The target is the Defence against restriction A C-terminal domain-containing protein, or possibly one domain of it.

Target sequence: MIFVPLLHYFKCKNQYSGSEDGMRYLLSPGKRSVPDPDGGEGAQKEEAILTVDIWPDPWALDRTDPALRRKMVFPLTDEGRAAAAEYLSSAYSTDLALWKQRPSILDCEPWSPPPKGEDAESGESK

Starting nanobody, numbered sequentially along the chain: QVQLQESGGGLVQAGGSLRLSCAASGTEYQFYLMGWYRQAPGKERELVAGITVVGRTNYADSVKGRFTISRDNAKNTVYLQMNSLKPEDTAVYYCAVGWGVGSFRRSEFDYWGQGTQVTVSS

In silico complex, binder last:
């Protein structure tokens, strides 16, 4: 059963991480800046959001191939929370083969980011 | 900066078919809403079809049974299969995406494509 905390949990700035049979997920409260139509030129306002990350076992999010990661944004409202819960349930049921794959850590390697270009600046220019 | 690239428009005879595609780039986020609007000369822009991230759809009455919206969430791409085309389907078709939930109102779409012309000749 995919669990999603009630809205108040996230309004208290808490993250929630969970899993369902090989599908890992992270729910994070946050904010985004959007233009403020009631403000002057260039004015911004913040909107509260709920970010959802989904990825398969066995690695941490930042060690999972980006092609396997999914990221969604919802409003931080009761409607947005309900939409997030629906999205998680749908993602699980739609891709059961992916989640149930569960590769052994002995048979696969974690993803690593590409090397940064900072080494191209070499010690000769330091 | 989210950018939308539409393709698949053109000229087709009445009764024919076209498939529109729209790929979103410039973001790692999937969109809750994706959809297609159209605007014929002298008319207001109208919703043709919308689809949520979980596959719920909404169609204009004028296209039900003839048009099918679909999406590929991994590619951040939305499609419109248009069958049994009529001259009255002639319009500029706009891809739209957004993070609004539950509704297919124009205000729930945050980003819009440049449009692709669909012309149906008799």
């Amino acid at each position: 059963m995919i669990f999603v905390p009630l809205l108040h949990y996230f309004k208290c700035k808490n993250q929630y991480s969970g899993s369902e049979d090989g599908m890992r997920y992270l729910l994070s409260p946050g904010k985004r800046s959007v233009p403020d139509p009631d403000g002057g030129e260039g004015a911004q306002k913040e909107e509260a959001i709920l970010t959802v990350d989904i990825w398969p076992d066995p690695w941490a999010l930042d060690r999972t191939d980006p092609a396997l990661r999914r990221k969604m944004v919802f409003p931080l409202t009761d409607e947005g929370r309900a939409a997030a819960a629906e999205y998680l349930s749908s993602a699980y049921s739609t891709d059961l083969a992916l989640w149930k794959q569960r590769p052994s850590i002995l048979d696969c390697e974690p993803w690593s980011p590409p090397p940064k270009g900072e080494d191209a600046e070499s010690g000769e220019s330091k | 900066q989210v950018q939308l690239q539409e393709s698949g428009g053109g000229l087709v005879q009445a009764g024919g078919s076209l498939r529109l595609s729209c790929a979103a780039s410039g973001t790692e986020y999937q969109f809750y809403l994706m959809g297609w609007y159209r605007q014929a000369p002298g008319k207001e822009r109208e919703l043709v079809a919308g689809i949520t991230v979980v596959g719920r759809t909404n169609y204009a009455d004028s296209v039900k049974g003839r048009f099918t919206i679909s999406r590929d969430n991994a590619k951040n791409t939305v499609y419109l299969q248009m069958n049994s085309l009529k001259p009255e389907d002639t319009a500029v078709y706009y891809c739209a995406v957004g993070w609004g939930v539950g509704s297919f109102r124009r205000s729930e779409f945050d980003y819009w494509g440049q449009g692709t012309q669909v012309t149906v000749s008799s």

Every structure and every change in binding we discuss is a computer prediction, with no laboratory measurement behind it.

## Round 1: Q30W

We begin in the binder's CDR1 with Q30W, which is predicted to be tolerated, with no real change. Glutamine lies against target M72 and hydrogen-bonds to Y87, while its backbone pairs with K71. Tryptophan trades the Y87 bond for packing against R70 and Y87, apparently an even exchange. We keep Q30.

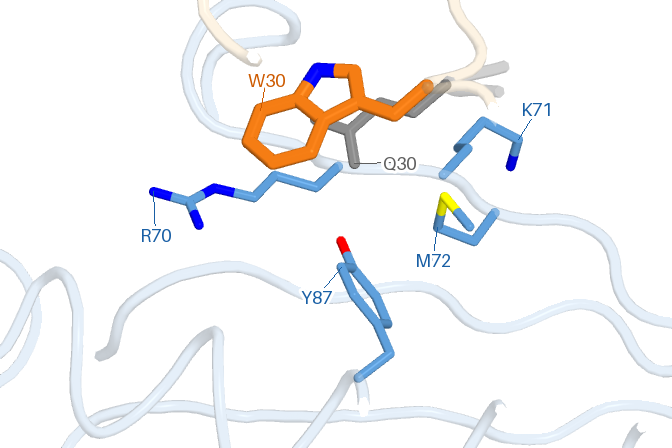
Q30W beside target R70, K71, M72 and Y87, with the old side chain gray, the new one orange and target residues blue. Each close-up shows one of several predicted models, with close polar atoms joined by dashes; only those that persist from model to model count as bonds in the text.

## Round 2: Q30E

The predicted effect of Q30E is positive. Glutamate preserves glutamine's contacts, and its charge adds a salt bridge to target R70, a likely source of the gain. Elsewhere, binder D110 pairs with target R32, and binder V101 loses touch with A83. E30 joins the parent sequence, our best design so far.

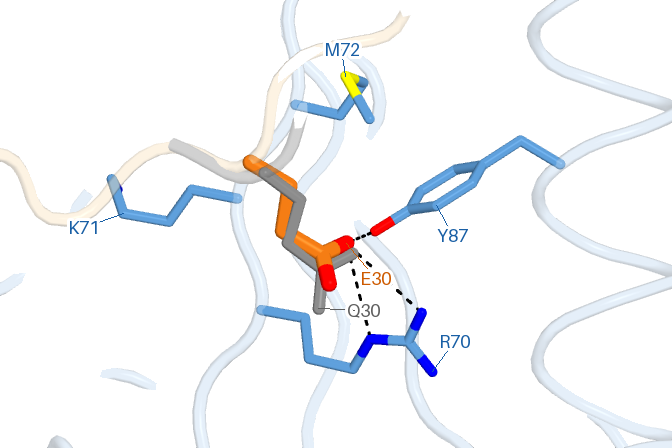
Q30E with target R70, K71, M72 and Y87.

## Round 3: E30I

E30I is expected to hurt badly. Isoleucine retains the backbone bond to target K71 and the packing on M72, but has no polar group for R70 or Y87, which probably explains much of the drop. Binder Y29 also loses M72 and D110 loses R32, although V101 regains A83. E30 stays.

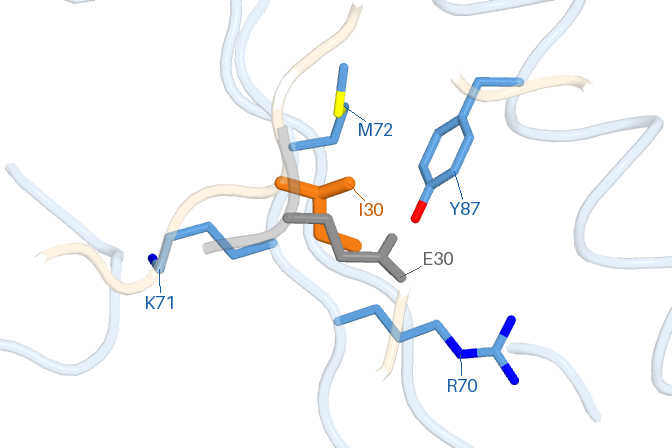
E30I among target R70, K71, M72 and Y87.

## Round 4: W99Y

Over in CDR3, W99Y is predicted to be damaging. Both aromatic residues rest against target R32 and V73. Binder V101 and Y111 pick up target A83 and P35, but the salt bridge from binder D110 to R32 disappears. Perhaps the broader tryptophan holds that arginine in place better, and we retain it.

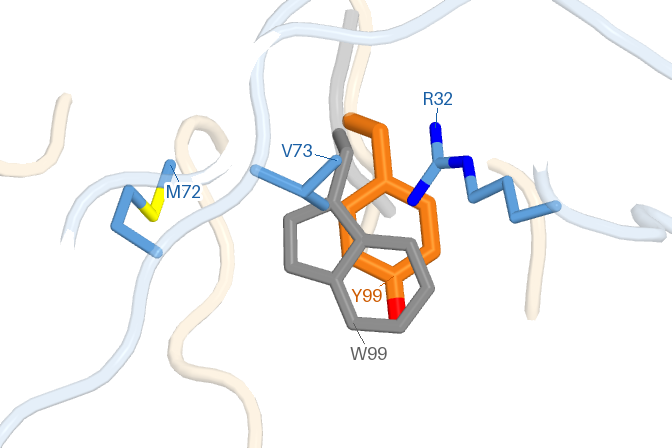
W99Y next to target R32, M72 and V73.

## Round 5: Y29K

For Y29K, in CDR1, the predicted effect is strongly negative. Tyrosine lies along the target strand at K71, M72 and V73. With lysine there is no reliable pose, so we can only infer that a flexible, charged chain replaces that ring poorly. The parent sequence stands.

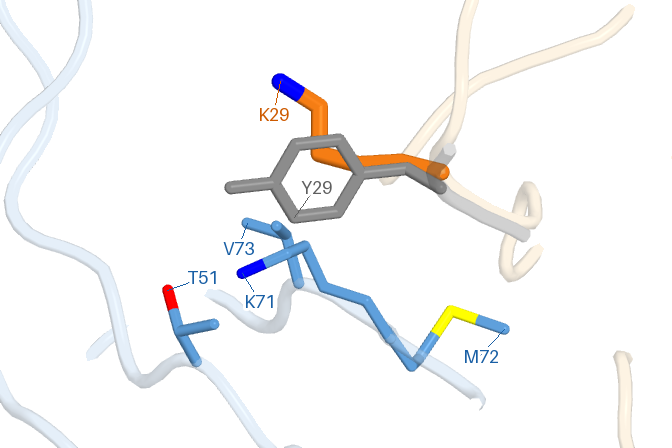
Y29K with target T51, K71, M72 and V73.

## Round 6: R106T

R106T, in CDR3, is predicted to be advantageous. Neither the long, positive arginine nor the small, neutral threonine touches the target consistently, so the contacts don't explain the gain. We carry T106 forward alongside E30.

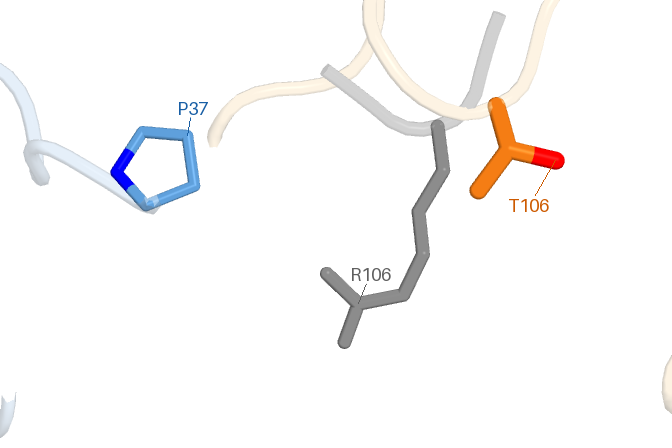
R106T and target P37.

## Round 7: Y29H

Y29H is expected to hurt considerably. Histidine still meets target K71 and V73 but misses M72. Binder E30 also loses its salt bridge to R70, while binder Y111 gains P35. The smaller, more polar ring seems to cover this strand less well, and we keep tyrosine.

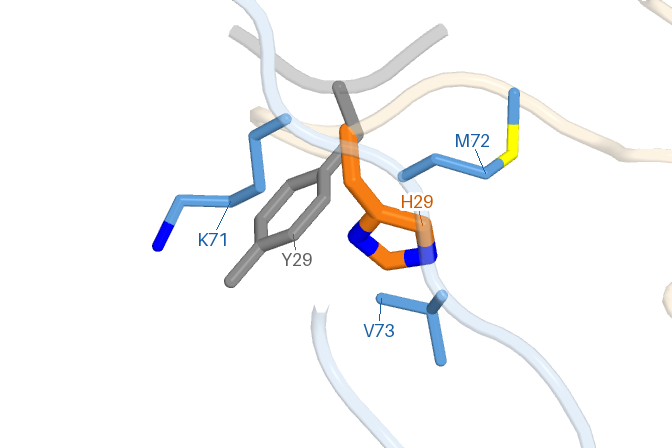
Y29H along target K71, M72 and V73.

## Round 8: D110S

Next comes D110S in CDR3, predicted to be very damaging. Aspartate forms a salt bridge with target R32, whereas serine only grazes P35. Binder Y29 now leans on R32 and Y111 on P35, but this packing apparently cannot replace the charge pair. D110 remains.

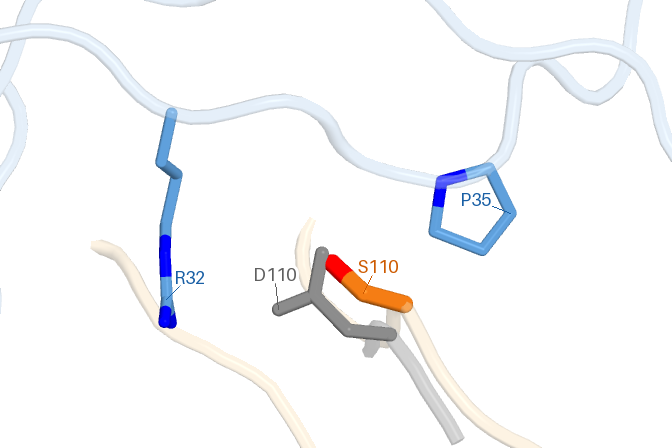
D110S near target R32 and P35.

## Round 9: V101K

The predicted effect of V101K, also in CDR3, is sharply negative. In the parent sequence, valine sits against target P75 and the helix residues E79 and A83. Lysine might seem a good partner for E79, yet no convincing complex emerges. This spot probably suits a compact, nonpolar side chain, so valine stays.

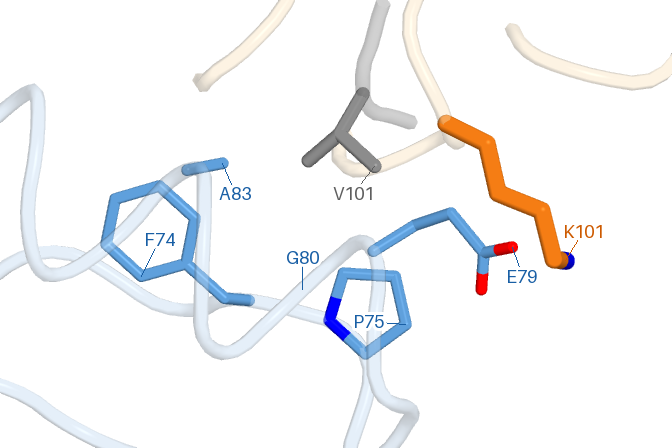
V101K with target F74, P75, E79, G80 and A83.

## Round 10: Y32L

Back in CDR1, Y32L is expected to hurt a great deal. Tyrosine packs against target F74 and A83 and hydrogen-bonds to E86. Leucine leaves the binding pose uncertain. It lacks both the ring and the hydroxyl, so we can't say which matters more. The mutation is dropped.

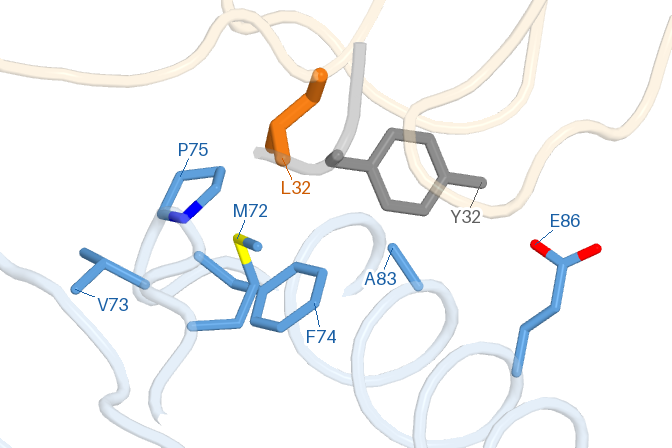
Y32L amid target M72, V73, F74, P75, A83 and E86.

## Round 11: E28W

E28W, in CDR1, is predicted to be severely damaging. Glutamate lies against target K71 and forms a salt bridge with it, while the tryptophan variant has no dependable pose. Added bulk, lost negative charge or both could be responsible. The parent sequence is unchanged.

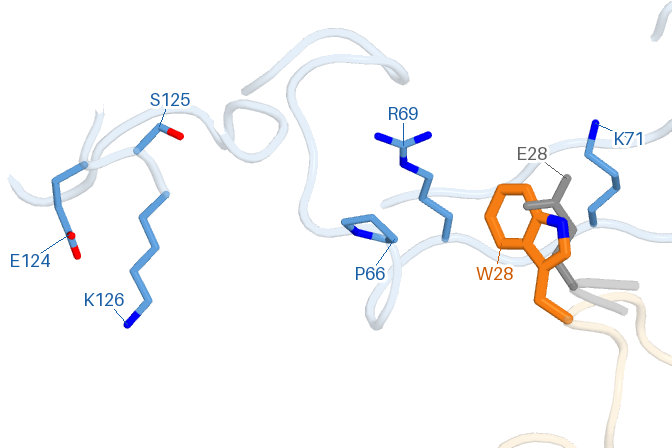
E28W with target P66, R69, K71, E124, S125 and K126.

## Round 12: E30Y

With E30Y, the predicted effect is strongly negative. Tyrosine keeps only the packing on target M72, giving up R70, Y87 and the backbone bond to K71. Binder Y32 and V54 gain M72 and Y87, but D110 loses R32. Tryptophan matched glutamine here earlier, so size alone is an unlikely explanation, and the lost polar bonds are a more plausible one. We keep E30.

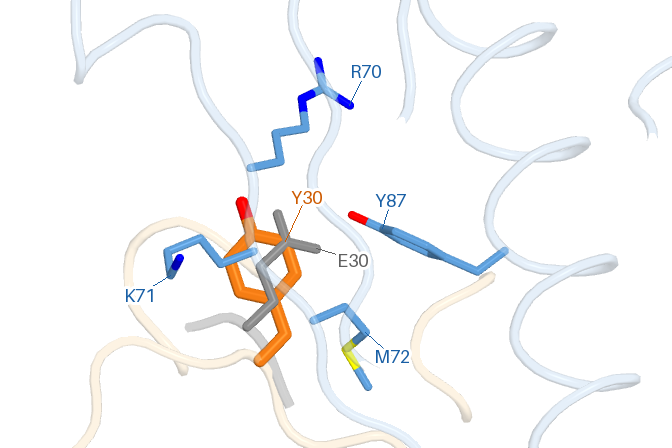
E30Y beside target R70, K71, M72 and Y87.

## Round 13: F31S

F31S is expected to hurt substantially. This CDR1 phenylalanine only brushes target M72, yet with serine the binder cannot be placed with confidence. So slight a contact hardly explains that, and the ring may instead support the loop's shape. F31 stays.

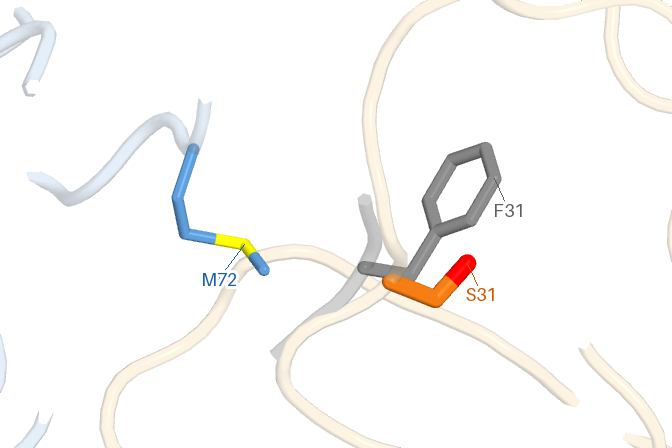
F31S near target M72.

## Round 14: F31Y

F31Y is predicted to be highly damaging. Tyrosine skims target M72 just as phenylalanine does, but binder Y29 loses its contact with that methionine. If position 31 shapes the loop, even an added hydroxyl may disturb it. Again we retain phenylalanine.

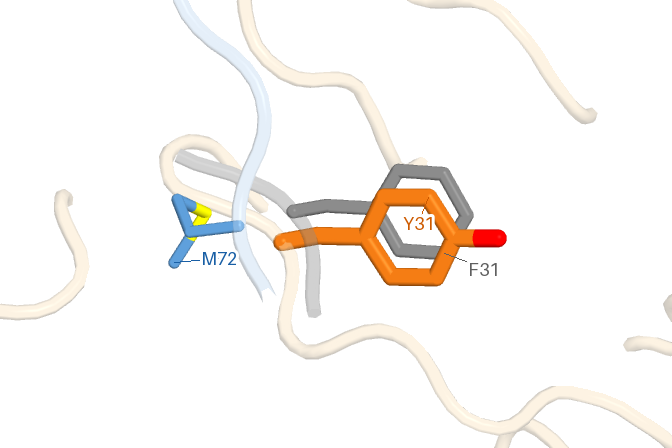
F31Y alongside target M72.

## Round 15: Y29I

The predicted effect of Y29I is markedly negative. Tyrosine spans target K71, M72 and V73, whereas isoleucine yields no trustworthy pose. Taken with lysine and histidine, this suggests that the strand calls for a large, flat ring, and that hydrophobicity alone is insufficient. Y29 remains.

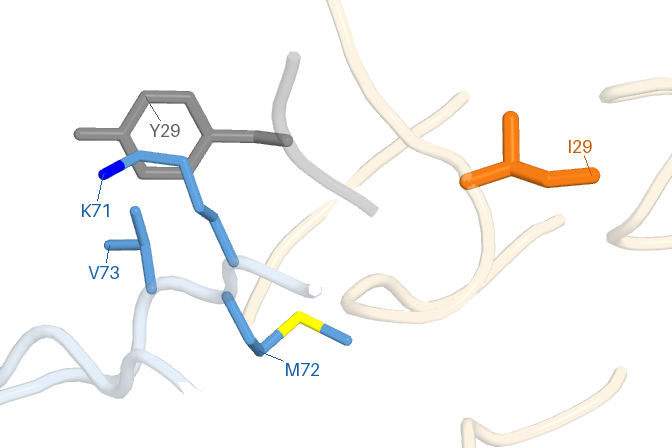
Y29I laid onto the earlier design's pose, with target K71, M72 and V73.

## Round 16: V53E

Turning to CDR2, V53E is expected to hurt badly. Glutamate keeps valine's packing on target M72 and Y87 and even adds a salt bridge to R70, so the contacts alone don't explain the loss. Possibly it is costly to bury a charge there, or to bring it near binder E30, which already pairs with R70. We keep V53.

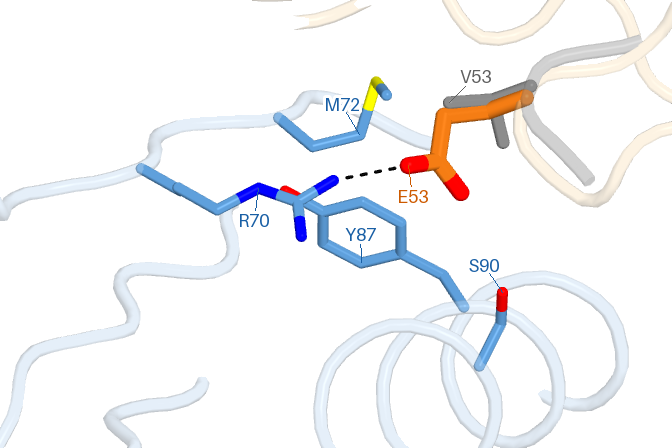
V53E with target R70, M72, Y87 and S90.

## Round 17: E28D

E28D is predicted to be advantageous. The shorter aspartate gives up glutamate's packing and salt bridge with target K71 and makes only glancing contact, so the gain has no clear source at the interface. Considering tryptophan as well, a small acidic residue may simply suit this position. D28 enters the parent sequence.

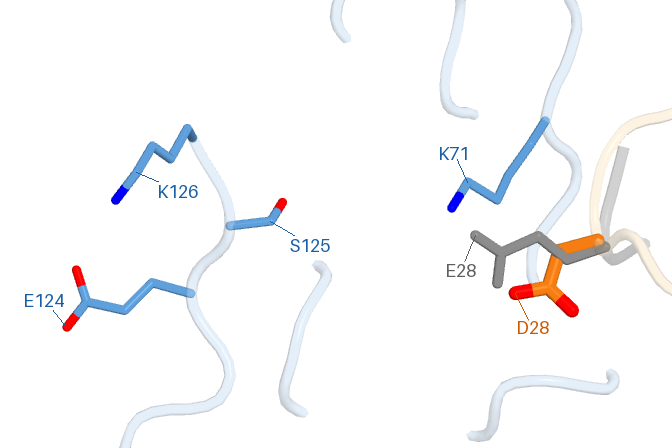
E28D with target K71, E124, S125 and K126.

## What the predictions favor

The best design combines E28D, Q30E and R106T. It has a confidently modelled interface and is predicted to bind far better than the starting nanobody.

Final sequence: QVQLQESGGGLVQAGGSLRLSCAASGTDYEFYLMGWYRQAPGKERELVAGITVVGRTNYADSVKGRFTISRDNAKNTVYLQMNSLKPEDTAVYYCAVGWGVGSFRTSEFDYWGQGTQVTVSS

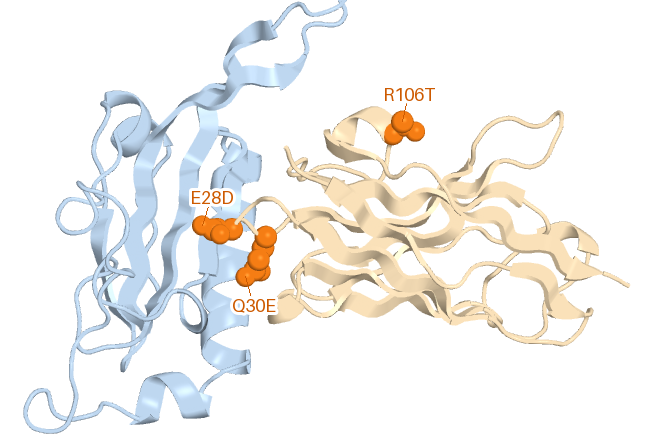
The whole final complex, with the target pale blue, the binder pale orange and side chains that differ from the start as orange spheres.

Along the target's strand from R70 to F74, the predictions favor tyrosine at binder position 29 for packing, and glutamate at 30 to reach R70 and nearby Y87 while its backbone pairs with K71. Binder Y32 links target F74 to the helix at A83 and E86. Target R32 is best served by tryptophan at binder position 99 and aspartate at 110.

Small nonpolar side chains are favored at binder position 53, against target M72 and Y87, and at 101, against P75, E79 and A83. Binder V54 packs on the helix and R56 forms a salt bridge with target E86, though neither is varied here. With little or no direct contact, the preferred binder residues are D28, F31 and T106.

The predictions argue against shrinking the binder's aromatic residues, adding a hydroxyl to F31, putting bulk at 28, removing the acids at 30 and 110, or placing charges at 29, 53 and 101, even when an opposite charge on the target lies close by.